# Tuning a minibinder against 5-formyltetrahydrofolate cyclo-ligase

Arginines and lysines line this site, but glutamates, asparagines and a few hydrophobic side chains lie among them. A binder has to cover the greasy patches while replacing the water it strips from their polar neighbours. The target is 5-formyltetrahydrofolate cyclo-ligase from a candidate-phyla bacterium, and the binder is a 66-residue helical miniprotein. All structures and binding outcomes here are computed, with no experiment behind them.

Target sequence: MANKRNIRINNINIRNSLSPAVRSEKSAKIAEQLEALEIFKDAEHVLFYYANETEVNTLPLIEKWSKKKNIYLPKIVKKNEFRALPFEGIKNLKKGAYNIPEPVYDGEDKFEDKLDLIIVPGVAFDTHGNRIGMGKGFYDRYLEHLHKAPKVALAYQEQVLDQLPKDPYDEPVDIIITDKNIYYI

Starting binder: MTREEELLEAVKQGARAISGYGEFAALRSMIEYAFIMLPDDDPDEVAEAVEDLFETDPEVRRLARQ

Co-folded model of the target and the binder:
Amino acid sequence: MANKRNIRINNINIRNSLSPAVRSEKSAKIAEQLEALEIFKDAEHVLFYYANETEVNTLPLIEKWSKKKNIYLPKIVKKNEFRALPFEGIKNLKKGAYNIPEPVYDGEDKFEDKLDLIIVPGVAFDTHGNRIGMGKGFYDRYLEHLHKAPKVALAYQEQVLDQLPKDPYDEPVDIIITDKNIYYI
Amino acid sequence: MTREEELLEAVKQGARAISGYGEFAALRSMIEYAFIMLPDDDPDEVAEAVEDLFETDPEVRRLARQ
């Protein structure tokens, strides 16, 4: 079985090799599938990741649904930890850690107990819900403490492998949506 | 390969992967590739090293601005 580092390198290169037009088409299909899920329709408090230029594009979903749902984005608070903070529109984002746009929030409130649904990024997935991220453990740490909110990953089909190596503390996702399939774990 | 060589290679790959999207997007991609290639390193130290290369290495700046 290939180690996680080699899987990350291979899969990020595969993801990044898709043309912008192909990524846009795949992202649109993935968004349609997410919007059709009852767990998404019912969710009032949704954490999204802010997609970079090659990830499955969450930005249209964030903008569309911010009018009807409470949308949250991550803010990095220390080297392996983030918090969910309210998304108040594009104008209220600022450059955050690691050059990721983050919401501005000056309060002390915590929103994790409110989350109904968590949209999870990754570099690689398998059909058992295992996920490999960038290697810094942000989502594995975050998900360890969230017991009730379903975890839905968005991925291009090319990012789904037969089997991933699993460490004892890795947190699997509940659903993986690709441009071709929905995997219920 | 040395740690410094791995970092520089990651930064160049990250910049090339999103050529044409501007330096803000390039910097995020360079950090992302560096995280992947240096998985055991402190993320803040890696990000700082990438930002330093972005500020000081002419080839890295050129790639990020393509």

The binder's second helix makes most of the initial contacts. Each mutant is built on the current lead, the best design so far, and compared with it. Changes always refer to binder residues.

## Mutant 1: F24D + P39D + F54L

For the F24D + P39D + F54L variant, the predicted strength of binding grows. On the second helix, Asp24 trades phenylalanine's packing for a salt bridge to target Lys95, keeping the backbone hydrogen bond to target Asn99. In the following loop, Asp39 adds a salt bridge to target Arg8, while position 54 stays off the interface. Pairing acids with the target's basic residues plausibly explains the gain, though the changes cannot be credited separately. This becomes the current lead.

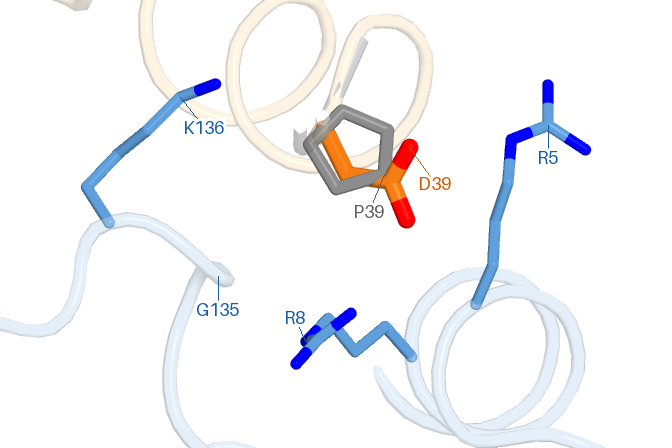
P39D beside target Arg5, Arg8 and Lys136, with the old side chain gray, the new one orange and target residues blue. Dashes in these pictures mark polar contacts in a single prediction; some don't hold up in repeat predictions, and the text doesn't count them.

## Mutant 2: A17L + F35V + A47L

Variant A17L + F35V + A47L shows a predicted loss in affinity. Leu17, on the first helix, reaches target Asn13 as well as Asn16, but Leu47, on the third, loses alanine's contact with target Tyr98. Val35 touches the same target residues as phenylalanine did, probably covering less of them. The current lead stays.

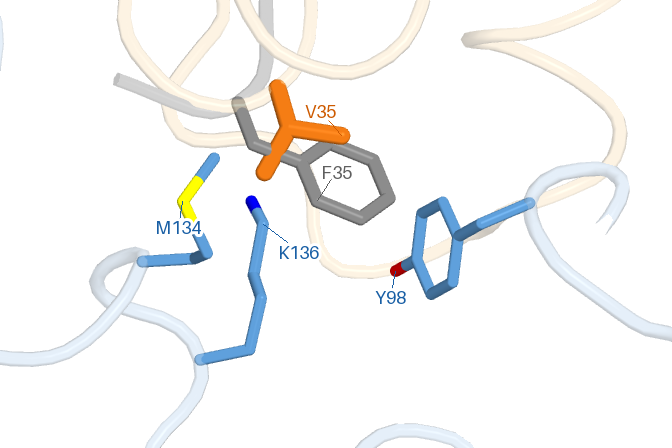
F35V with target Tyr98, Met134 and Lys136.

## Mutant 3: M37L + P43F

Swapping in M37L + P43F is expected to leave a much weaker binder. Leu37 keeps methionine's contacts. Phe43, early in the third helix, leaves target Lys79 and packs against Tyr98, Lys136 and Phe138. Meanwhile the preceding binder loop loses backbone hydrogen bonds to target Lys136 and its salt bridge to Arg8. A bulky ring in place of rigid proline may unseat that loop.

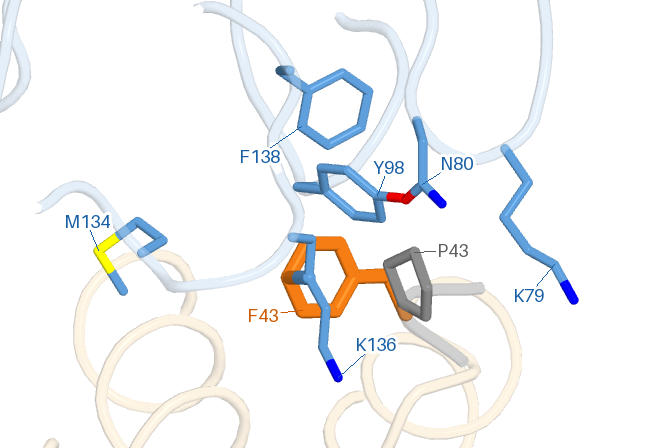
P43F among target Lys79, Tyr98, Lys136 and Phe138.

## Mutant 4: Y33N + F35Y

All told, the Y33N + F35Y variant is predicted to bind far more weakly, and its position on the target is uncertain. In the current lead, Tyr33 rests on target Ile12 and hydrogen-bonds to Asn13 and Asn16, while Phe35 lies against target Tyr98, Met134 and Lys136. Shortening one side chain and adding a hydroxyl to the other could each disturb the second helix's fit.

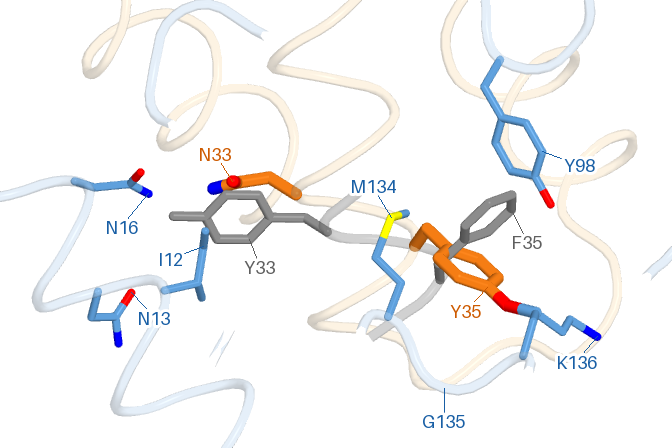
Y33N and F35Y with target Ile12, Asn13, Asn16, Tyr98 and Met134.

## Mutant 5: Q13L + S29Q + I36A

With Q13L + S29Q + I36A, the modelled strength of binding rises. Ser29 had no lasting contact, whereas the longer Gln29 hydrogen-bonds to target Arg15, Asn16 and Thr54. Ala36 gives up isoleucine's packing on target Ile9, Ile12 and Met134, retaining only Arg8, and Leu13 sits clear of the target. The new polar network is the likeliest benefit, though the smaller residue at 36 may also ease the fit. This is now the current lead.

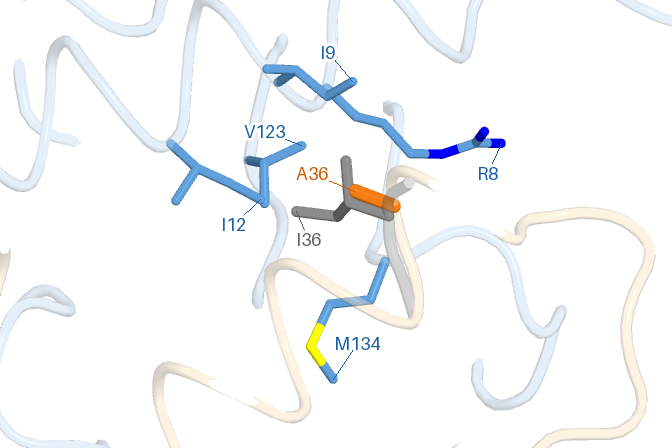
I36A near target Arg8, Ile9, Ile12 and Met134.

## Mutant 6: E32L + Y33I

Scored against the target, E32L + Y33I gives a large predicted loss in affinity, with no dependable binding arrangement. In the current lead, Glu32 packs on target Ile12 and Met134, forms a salt bridge with Arg15 and hydrogen-bonds to Asn52. Aliphatic side chains can supply packing, but they cannot reproduce the polar bonds of Glu32 or Tyr33.

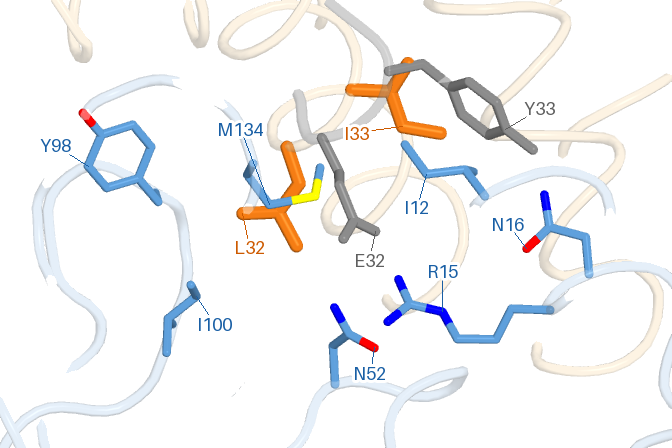
E32L and Y33I with target Ile12, Arg15, Asn16 and Asn52.

## Mutant 7: E6R + Y21R + Q29S

Introducing E6R + Y21R + Q29S should, by prediction, make the binder much weaker. On the first helix, Arg6 replaces a salt bridge to target Arg5 with like charges side by side. Loop residue 21 stops packing on target Glu53 and brings another positive charge near target Arg23. Ser29 gives up glutamine's hydrogen bonds. Repulsion and lost bonding probably both contribute.

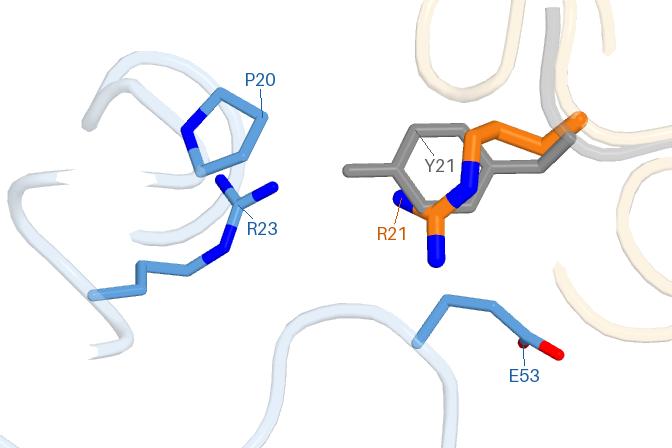
Y21R with target Pro20, Arg23 and Glu53.

## Mutant 8: A36R + D44A

Overall, the A36R + D44A variant binds far more weakly in the model. Arg36 finds a salt bridge with target Glu55, but the whole binder shifts, losing contacts with target Asn16 and Glu53. Ala44 cannot make aspartate's hydrogen bond to target Tyr98. Arginine may be too large for position 36, so that its new bond comes at the expense of the overall fit.

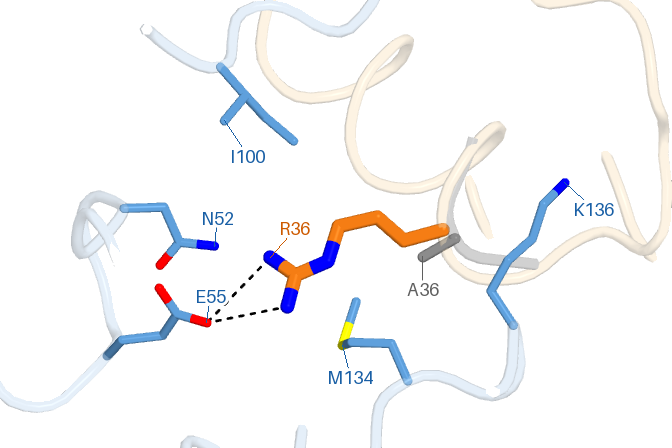
A36R with target Glu55, Met134 and Lys136, the old binder laid onto the new pose.

## Mutant 9: E6W + I18N

For E6W + I18N, the computed strength of binding shrinks sharply. Trp6 only grazes target Arg5 and Ile9, where glutamate formed a salt bridge with Arg5. Further along the first helix, Asn18 retains little of isoleucine's packing on target Glu53. The big ring apparently offers too little contact to replace a charge pair, although the asparagine may share the blame.

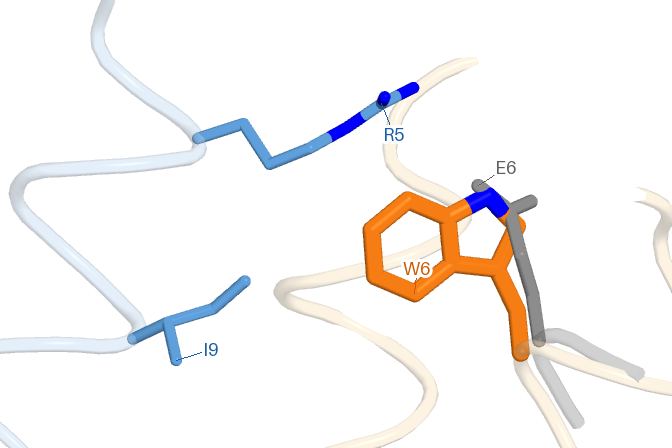
E6W beside target Arg5 and Ile9.

## Mutant 10: E32V + A47E

Variant E32V + A47E registers a steep drop in predicted affinity. Val32 still packs on target Ile12 and Met134, but the bonds to Arg15 and Asn52 are gone. Glu47 adds a hydrogen bond to the backbone of target Tyr98 without rescuing the design. The result suggests that hydrophobic contact alone is insufficient at position 32.

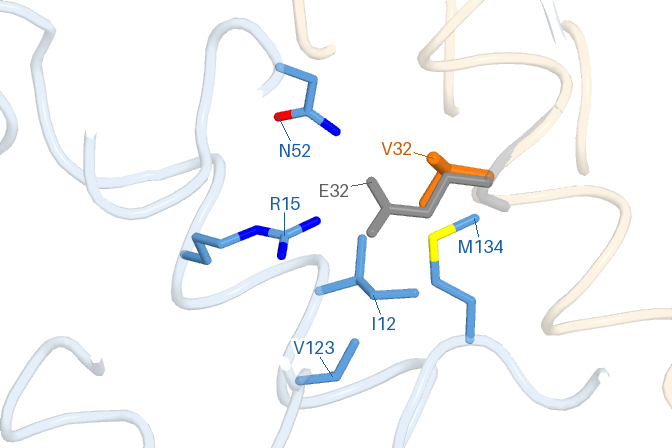
E32V with target Ile12, Arg15, Asn52 and Met134.

## Mutant 11: E32Q + Y33F + L38I

Swapping in E32Q + Y33F + L38I leaves a far weaker predicted binder that cannot be placed reliably. These changes look conservative, yet Gln32 lacks the charge that pairs with target Arg15, and Phe33 lacks tyrosine's hydrogen-bonding hydroxyl. Ile38 adds branching beside a loop backbone that bonds to target Lys136. Similar size evidently does not guarantee similar function, though the individual costs are unknown.

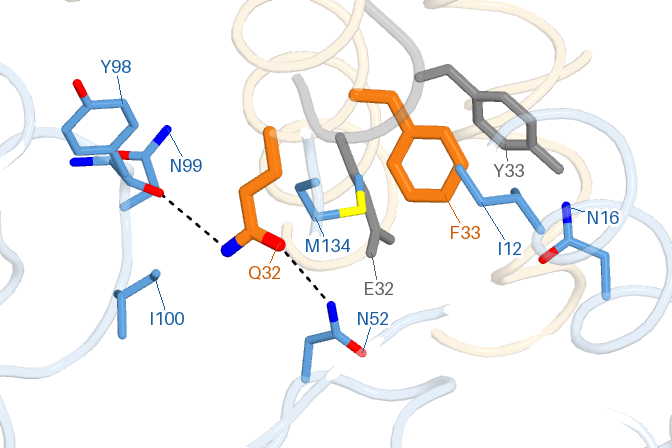
E32Q and Y33F with target Ile12, Asn16, Asn52 and Met134.

## Mutant 12: R28H + Y33S + P43Y

Taken together, R28H + Y33S + P43Y is expected to bind much more weakly, and its docking is unresolved. In the current lead, Arg28 forms a salt bridge with target Glu53 and hydrogen-bonds to the Asn99 backbone. Histidine is shorter and mostly neutral, Ser33 has no ring to lay on target Ile12, and Tyr43 again puts bulk beside the binder loop. Any of these could contribute.

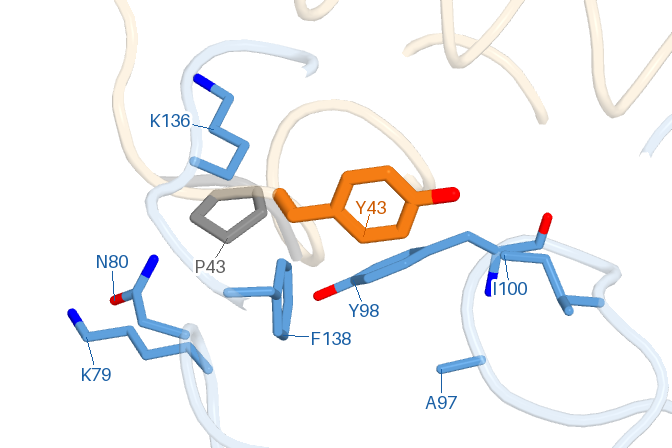
P43Y near target Lys79, Tyr98 and Lys136, with the variant laid onto the earlier design's pose.

## Mutant 13: I18V + A49D

For the I18V + A49D variant, predicted binding strengthens. Val18 only brushes target Glu53 and Thr54, where isoleucine packed on Glu53, and Asp49 on the third helix makes no persistent contact. Binder Gln29 gains a hydrogen bond to target Asn52, but it also did so in mutant 9, so the contacts do not clearly explain the gain. This becomes the current lead.

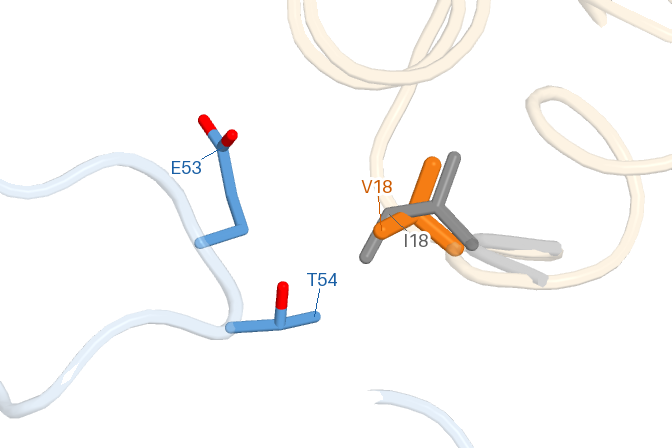
I18V beside target Glu53 and Thr54.

## Mutant 14: A25G + R28Q

Variant A25G + R28Q comes out with lower computed affinity. Gln28 keeps the hydrogen bond to the target's Asn99 backbone and packs on Asn52, but has no charge to pair with Glu53. Gly25 loses most of alanine's contact with that same glutamate and may loosen the second helix. Both changes thus reduce contact with target Glu53.

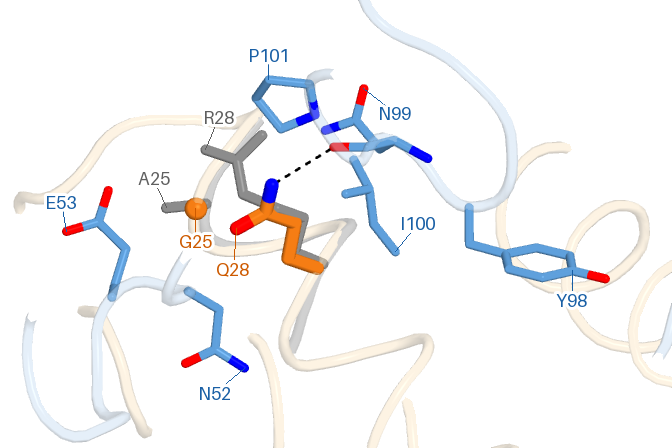
A25G and R28Q with target Asn52, Glu53 and Asn99.

## Mutant 15: A25H + R28S + M37E

Putting in A25H + R28S + M37E is predicted to weaken the binder greatly. His25 adds a hydrogen bond to target Glu53, but Ser28 loses the salt bridge there, while still bonding to Asn99. Glu37 gives up methionine's packing on target Ile9, and binder Asp39 loses its backbone bond to target Lys136. The histidine's new bond seemingly cannot offset these losses.

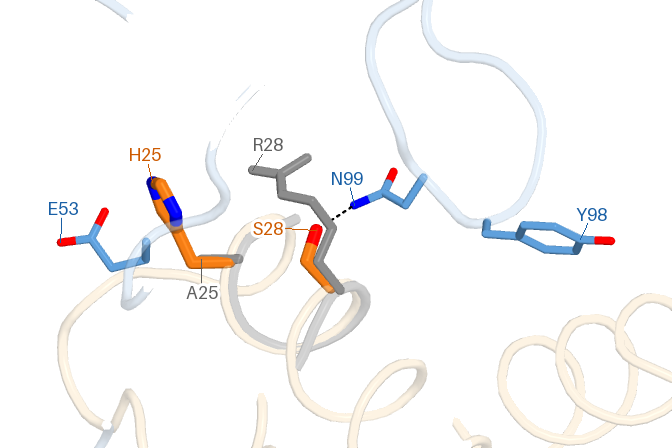
A25H and R28S with target Glu53, Tyr98 and Asn99.

## Mutant 16: E32D + D42N

All told, the E32D + D42N variant binds much more weakly in the prediction. Asp32 keeps the charge and the hydrogen bond to target Asn52, but, one carbon shorter, it misses Arg15 and Ile12. In the loop, neutral Asn42 loses the salt bridge to target Lys79. Binder Arg28 also lets go of target Glu53. Reach appears to matter alongside charge.

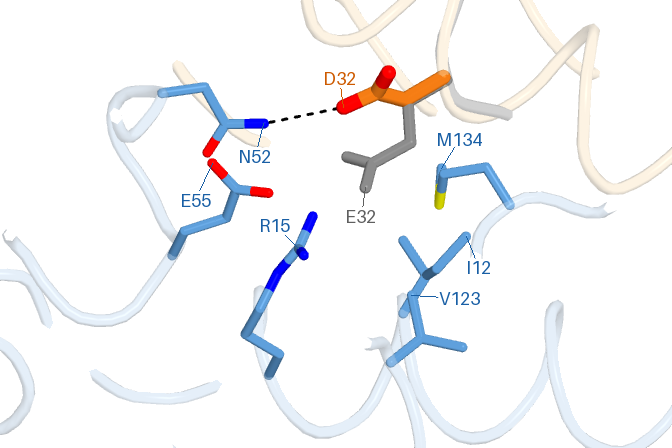
E32D with target Ile12, Arg15, Asn52 and Met134.

## Mutant 17: E6D + A25G + R28K

For E6D + A25G + R28K, the modelled strength of binding falls steeply. Asp6 and Lys28 preserve the salt bridges to target Arg5 and Glu53, respectively. However, lysine misses arginine's hydrogen bond to the target's Asn99 backbone, Gly25 again loses packing, and binder Asp24 now lies close to the like-charged target Glu53. Mutant 14 shares Gly25, keeps that backbone bond and suffers less, hinting that the bond matters, though Asp6 complicates the comparison.

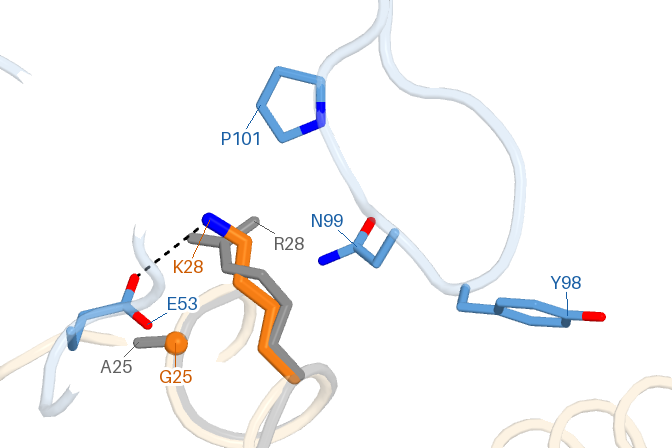
A25G and R28K with target Glu53, Tyr98 and Asn99.

## Mutant 18: D24E + Y33S + D41N

Variant D24E + Y33S + D41N, set against the target, shows a predicted loss in affinity. Glu24 reproduces aspartate's contacts, but Ser33 loses tyrosine's packing and hydrogen bonds, and Asn41 drops the loop's backbone bond from that position to target Lys136. Binder Arg28 again leaves target Glu53. The binder still docks, so losing Tyr33 probably does not by itself explain the earlier unresolved complexes. The current lead stands.

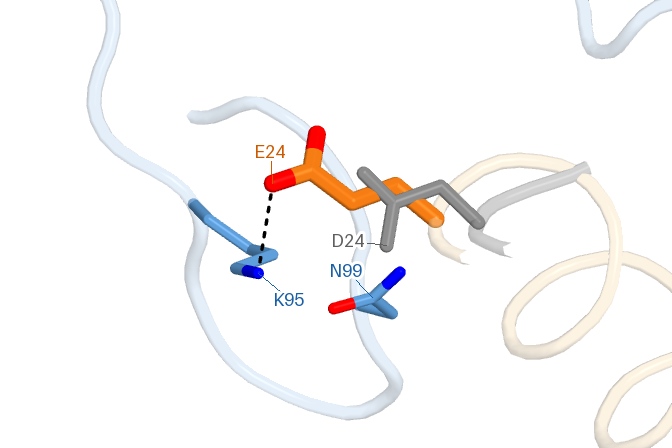
D24E with target Lys95 and Asn99.

## What this target wants from a binder

The best design is mutant 13, which carries Q13L + I18V + F24D + S29Q + I36A + P39D + A49D + F54L. Its interface is modelled with confidence, and its predicted binding is far better than the starting binder's.

Final binder: MTREEELLEAVKLGARAVSGYGEDAALRQMIEYAFAMLDDDDPDEVAEDVEDLLETDPEVRRLARQ

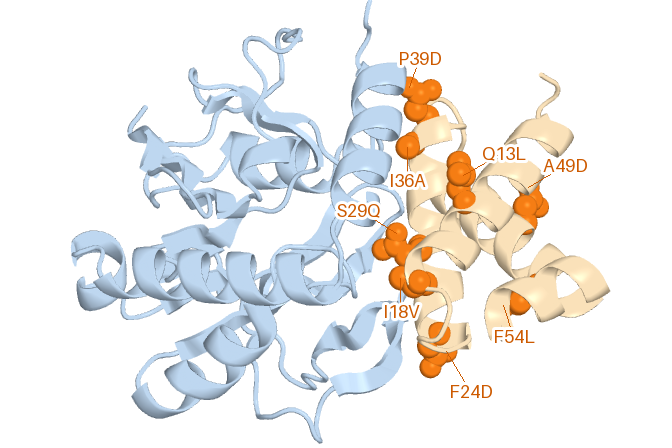
The final complex, with the target pale blue, the binder pale orange and side chains that differ from the start as orange spheres.

Because every mutant combines changes, preferences at single positions remain inferences. The predictions favor a second helix whose side chains have both reach and polar ends: Arg28 for target Glu53 and the Asn99 backbone, Gln29 for the polar cluster around target Asn16, Glu32 for target Arg15 and Asn52, and Tyr33 for target Ile12, Asn13 and Asn16. Binder Phe35 covers target Tyr98, and small alanines suit positions 25 and 36.

Around this core, the predictions favor acids facing the target's basic residues, with binder Glu6, Asp24, Asp39 and Asp42 meeting target Arg5, Lys95, Arg8 and Lys79, respectively. They also favor keeping binder Pro43 and the preceding loop, whose backbone holds target Lys136. They disfavor positive charges near the target's arginines, arginine at 36, aromatic rings at 43, and shortening or neutralizing the central polar side chains, even by seemingly conservative changes.